# Mutating a minibinder against worm EPAC-1

The starting design is a 100-residue helical minibinder that rests its first, third and fifth helices against Rap guanine nucleotide exchange factor 1 (epac-1) from Caenorhabditis elegans. All structures and outcomes here are computed predictions, untested by experiment.

Target sequence: CGYSVMAGKAEKILEYVLETRIDALGDDISELDVFVEDFILTHDAFMPDNTVCNFLKSYYFRTPYRATRDSITDSCTEEVRCKRRVVQFVYVWCSLLRVNFFLNPVTNSFVEELFCHVIDDRKRLGGMEDILTRIGSIR

Starting binder: DPFKLLRKARQYLSEGQHDRALDVLEKALSIDPDDPYVWYFMGFVYRKMGDLEKAAEHFERAVELAPDDELYLKFLARVYEELGRKEEAEKLYERARELE

Residues are the binder's unless marked as the target's. Y37, F41, F44 and F75 cover target leucines L32, L41, L96 and L97, while R7, R10, R47, K48 and R78 pair with acidic side chains. Each trial mutates the best design so far, called the parent.

## Y40K

Is Y40K predicted to make a weaker or stronger partner? Far weaker, it appears. Y40 hydrogen-bonds to target E37, and with lysine the binder cannot be placed reliably. A positive charge seems a poor substitute for the ring, even near an acid.

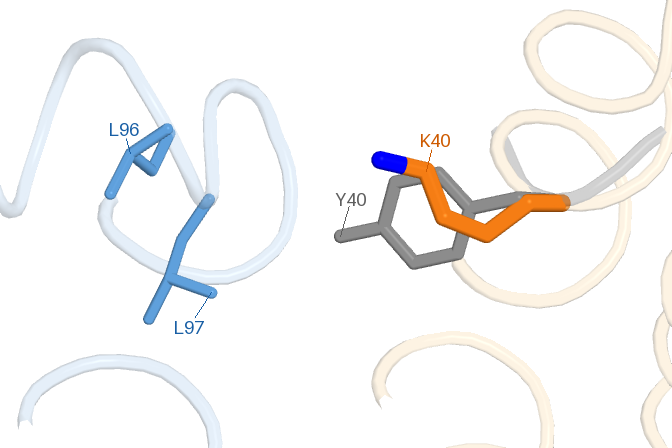
Y40K near target L96 and L97, with the parent overlaid on the new pose (old side chain gray, new orange, target residues blue). These views use one predicted model apiece and draw its polar contacts as dashes; only those that persist from model to model count as bonds in the text.

## F44W/F75W

How does F44W/F75W fare against the parent in the prediction? It fares worse. F44 lies against target E37, D38 and L41, and F75 against target L32 and L96. Enlarging both leaves no dependable pose, perhaps through crowding.

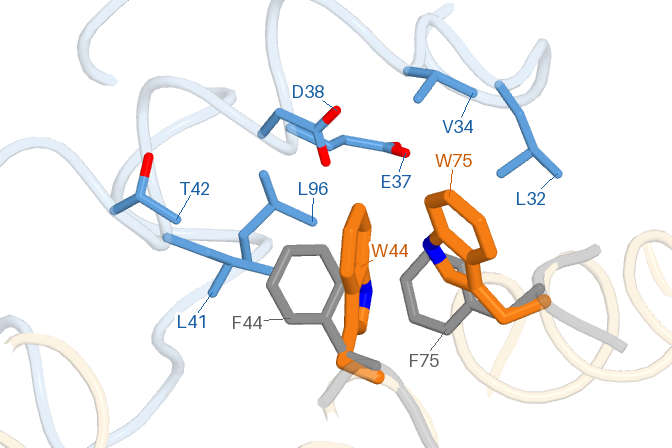
F44W/F75W amid target L32, E37, D38, L41 and L96.

## F44W/R47K

Is predicted binding enhanced by F44W/R47K? No, essentially unaltered. W44 still covers target D38 and L41, but positions 40, 44 and 47 all let go of target E37. A new contact between L71 and target L96 may compensate.

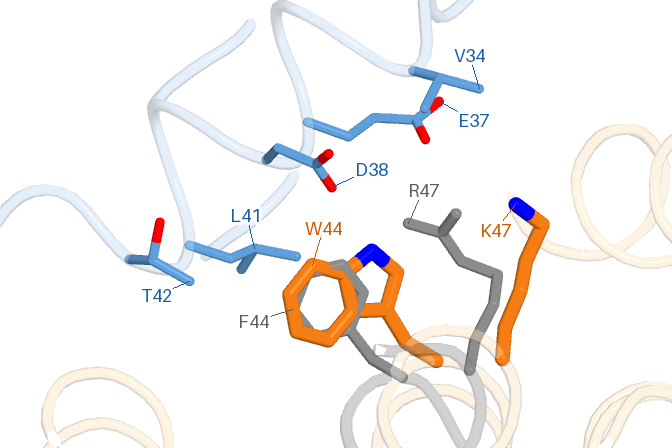
F44W/R47K beside target E37, D38 and L41.

## F44Y

After F44Y, is the binder expected to attach better? Yes, and this becomes the parent. The ring stays on target L41, and its added hydroxyl hydrogen-bonds to target D38. That plausibly helps outweigh the links Y40 and R47 lose to target E37.

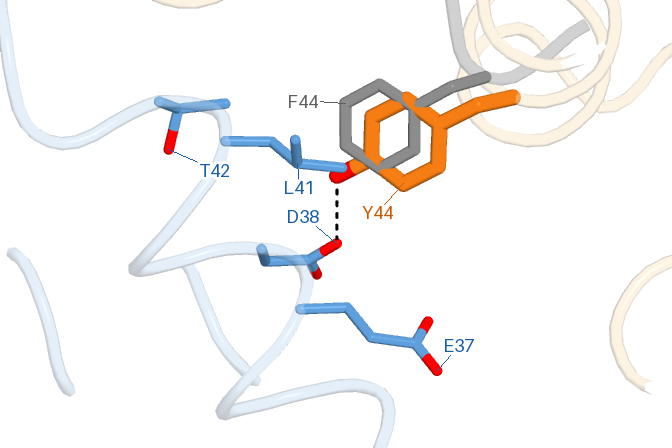
F44Y with target E37, D38, L41 and T42.

## L71Y/R78F

If we introduce L71Y/R78F, does predicted binding go down? Yes, it drops sharply. In the parent, L71 touches target R98, while R78 lies along target L32 and V34 and pairs with target E37. The mutant has no trustworthy pose. Phenylalanine cannot form that salt bridge, though either mutation could be responsible.

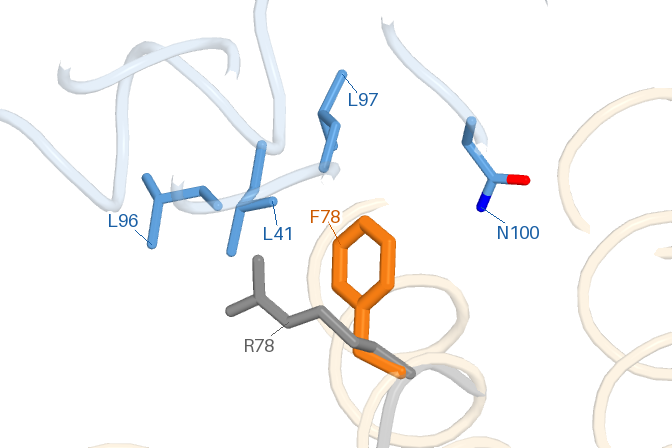
R78F, with the parent overlaid on the new pose, and target L41, L96, L97 and N100.

## Y37W/Y44W

How would Y37W/Y44W change modelled engagement? It leaves it about unchanged. W37 keeps the hydrogen bond to target L96's backbone and adds one to target L97's. Position 44 switches its hydrogen bond from target D38 to E37. L13 and S14 leave target T42, possibly cancelling any gain.

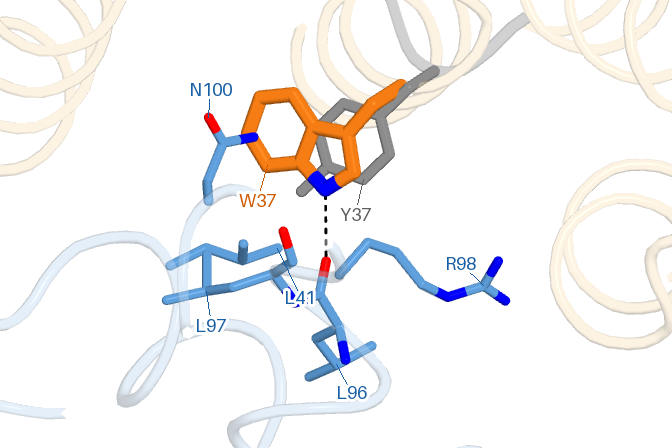
Y37W alongside target L96, L97 and R98.

## F41Y/Y44W

Is F41Y/Y44W a weaker or stronger partner in the model? Probably weaker. Both new rings still meet target L41, but position 44 loses its hydrogen bond to target D38, and R10 loses its bond to target I40's backbone. Y41's hydroxyl finds no target partner in return.

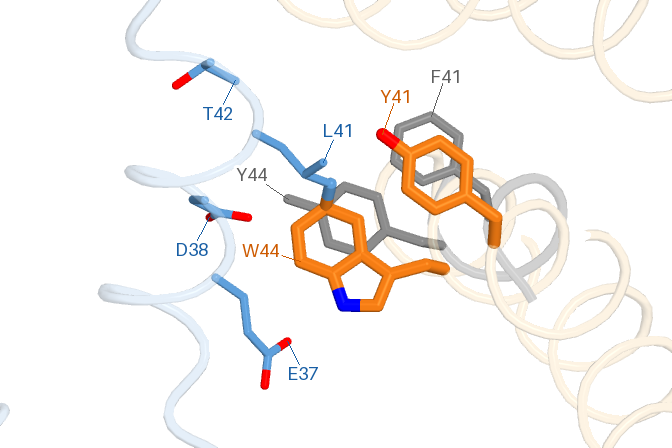
F41Y/Y44W facing target E37, D38, L41 and T42.

## R7Q/Y44W

How is R7Q/Y44W predicted to fare? Better, so both mutations carry forward. Q7 gives up a salt bridge to target D49 and only grazes target N104. W44 trades the hydrogen bond to target D38 for broader packing across target E37, L41 and L96. That coverage may help, though Y44W brings no gain in its earlier pairings.

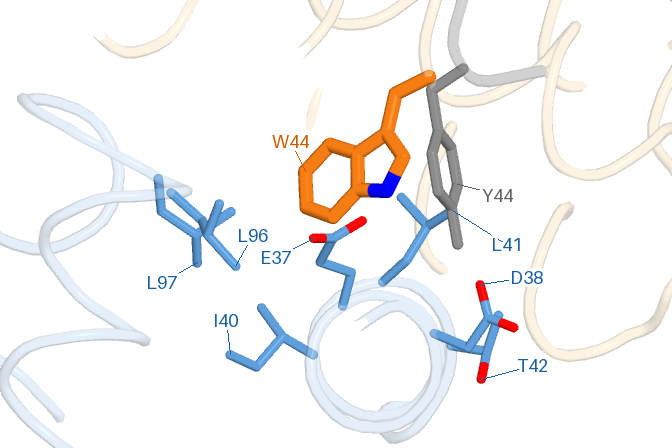
Y44W among target E37, D38, L41 and L96.

## Q7R/L71F

Does Q7R/L71F enhance computed binding? No, it is much the same. The restored arginine pairs with target D44, while F71 covers target L96 and R98 just as leucine does. Hydrogen bonds elsewhere are both gained and lost, which may even out.

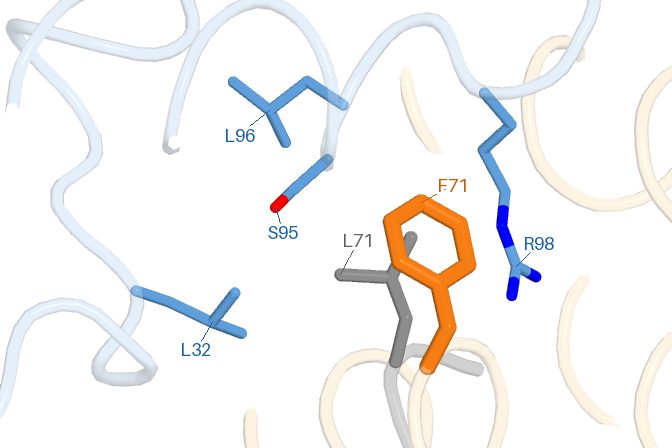
L71F near target L32, S95, L96 and R98.

## Q7R/F75M

After Q7R/F75M, does the modelled binder attach better? No, less well. R7 merely brushes target D44. Where F75 spans target L32, E37 and L96, methionine reaches only the first, suggesting that a flexible chain fills this site less well than a flat ring.

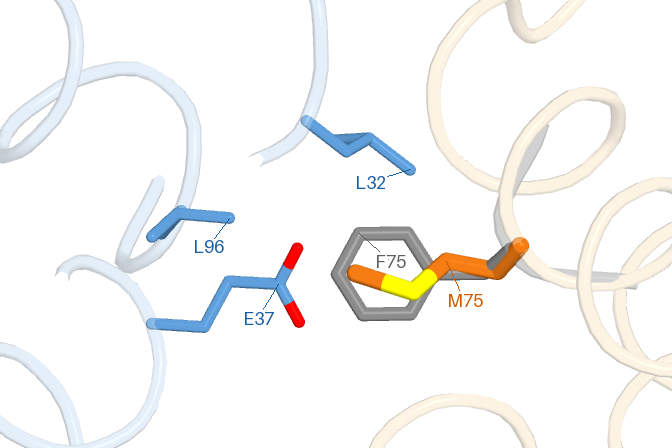
F75M with target L32, E37 and L96.

## Q7R/Y40W

With Q7R/Y40W, does predicted binding go down? No, it goes up, giving a new parent. R7 now bridges target D44 and D49. W40 swaps tyrosine's hydrogen bond to the backbone of target L96 for light contact with target L41 and L96. W44 also bonds to target E37, and K48 regains target D38. Since Q7R brings no gain in its other pairings, the combination may be what matters.

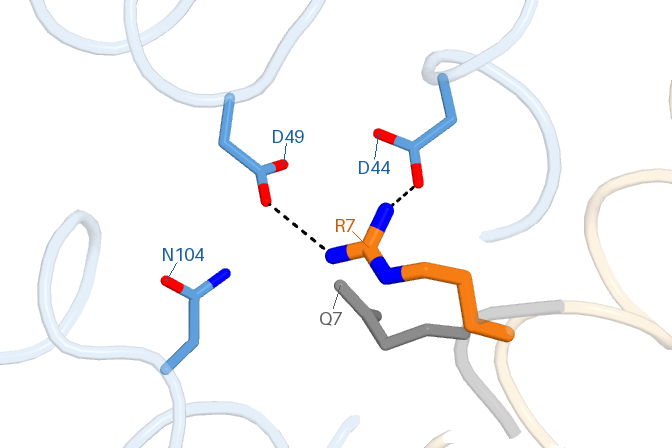
Q7R beside target D44, D49 and N104.

## F3W/W40Y

How would F3W/W40Y change predicted engagement? It probably weakens it. W3 rests on target N100 and L103, as the smaller phenylalanine does. Y40 recovers its bond to target L96's backbone, but W44 loses its bond to target E37, a possible cost.

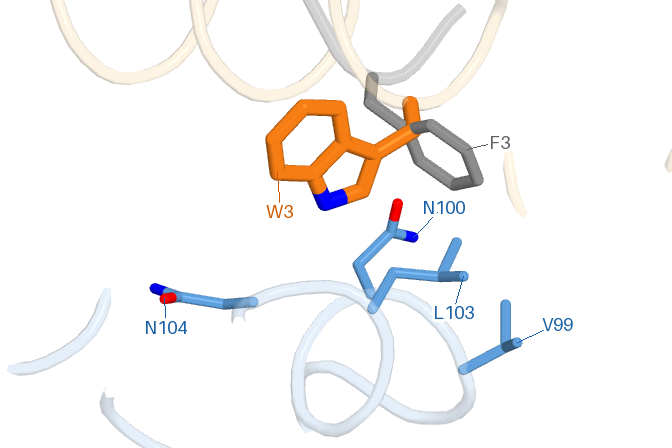
F3W near target V99, N100, L103 and N104.

## W40Y/F41I

Is W40Y/F41I expected to be a weaker or stronger partner? Much weaker. Y40 only skims target L96, I41 loses phenylalanine's hold on target L41, and W44's bond to target E37 disappears. W40Y accompanies a milder decline in the previous trial, which points toward the missing ring at 41.

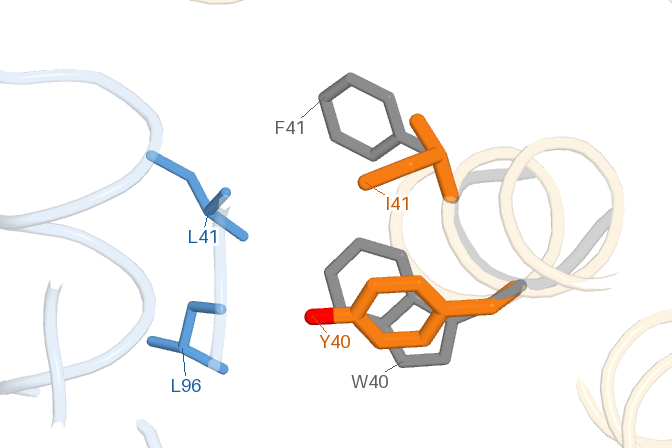
W40Y/F41I facing target L41 and L96.

## W40Y/F41W

How does W40Y/F41W fare in the model? Far worse. W41 touches target L97 as well as L41, and Y40 bonds to target L96's backbone. However, Y37 loses its own bond there, and W44 loses its bond to target E37 and its contact with target D38. Extra bulk at 41 may unsettle its neighbors.

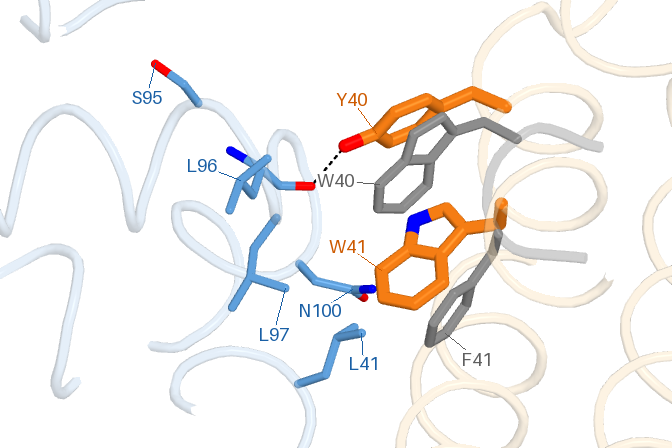
W40Y/F41W amid target L41, L96 and L97.

## S14G/K48R/E94R/E100K

Is predicted binding enhanced by S14G/K48R/E94R/E100K? Yes, and all four join the parent. E100K turns a likely repulsion from target D28 into a salt bridge while keeping a hydrogen bond to target S30. R48 preserves the pairing with target D38, G14 loosens contact with target T42, and position 94 still makes no lasting contact. The charge reversal at 100 is an appealing explanation, but no variant isolates it.

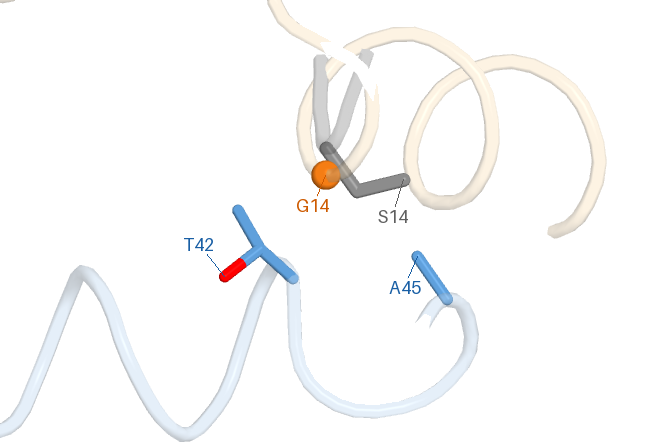
S14G next to target T42 and A45.

## F75L

After F75L, is the binder predicted to attach better? No, far less well. Leucine hardly reaches target L32 and E37 and loses target L96, while K74 and R78 also slip off target L32. This single mutation suggests that hydrophobicity is not enough without the ring's breadth.

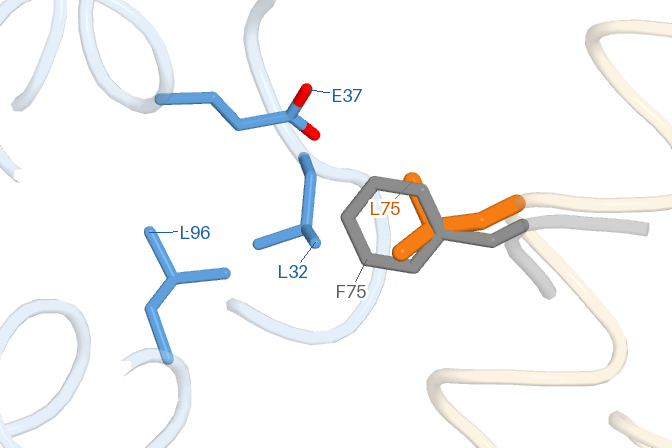
F75L with target L32, E37 and L96.

## L6W/W44Y/K74I

If we introduce L6W/W44Y/K74I, does computed binding go down? Yes, it drops. W6 gains packing on target L97 and N100, and Y44 bonds to target D38 instead of E37. Isoleucine cannot keep K74's hydrogen bonds to target S30, and R7 and R10 lose salt bridges. These polar losses may outweigh the added packing.

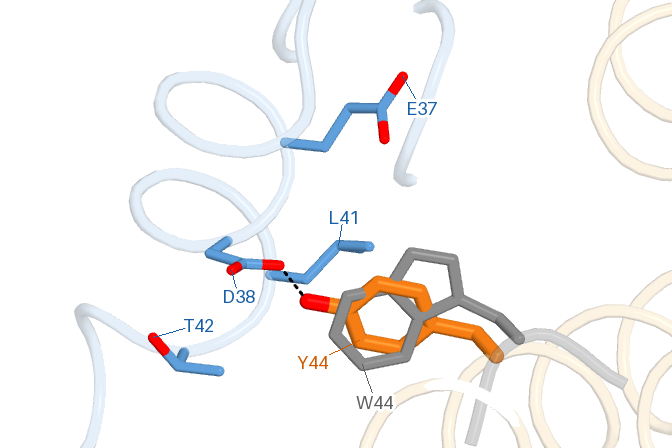
W44Y beside target E37, D38, L41 and T42.

## The resulting design

The best design comes from the S14G/K48R/E94R/E100K trial and also carries Y40W and F44W relative to the start. It is predicted to bind far better than the starting design, with a confidently modelled interface.

Final binder: DPFKLLRKARQYLGEGQHDRALDVLEKALSIDPDDPYVWWFMGWVYRRMGDLEKAAEHFERAVELAPDDELYLKFLARVYEELGRKEEAEKLYRRARELK

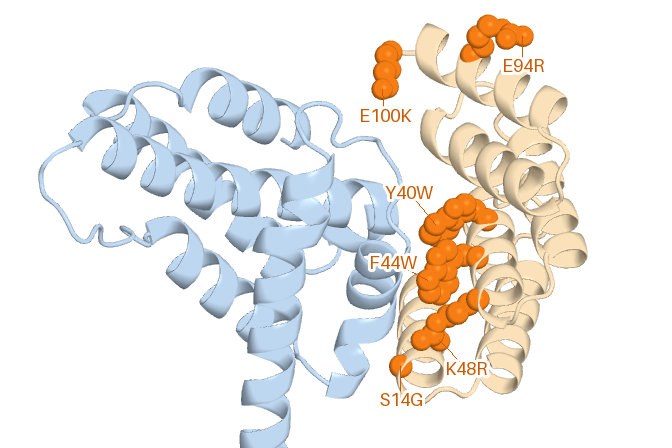
The final complex, with the target pale blue, the binder pale orange and side chains that differ from the start as orange spheres.

## What this target wants

The predictions favor an aromatic core over the target's leucines. Y37 lies on target L96 and L97, F41 and W44 on target L41, and F75 on target L32 and L96, with W40 alongside. Phenylalanine looks best at 41 and 75, whereas 44 suits a ring that can also donate a hydrogen bond to target E37 or D38.

Around that core, they favor complementary charges: R7 and R10 for target D44 and D49, R48 for target D38, R78 for target E37, K100 for target D28, and D69 for target R98. K74 adds hydrogen bonds to target S30.

The clearest things to avoid are lysine at 40 and leucine at 75. Replacing F41, or making K74 or R78 hydrophobic, also accompanies weaker predicted binding, though that evidence comes only from combined mutations.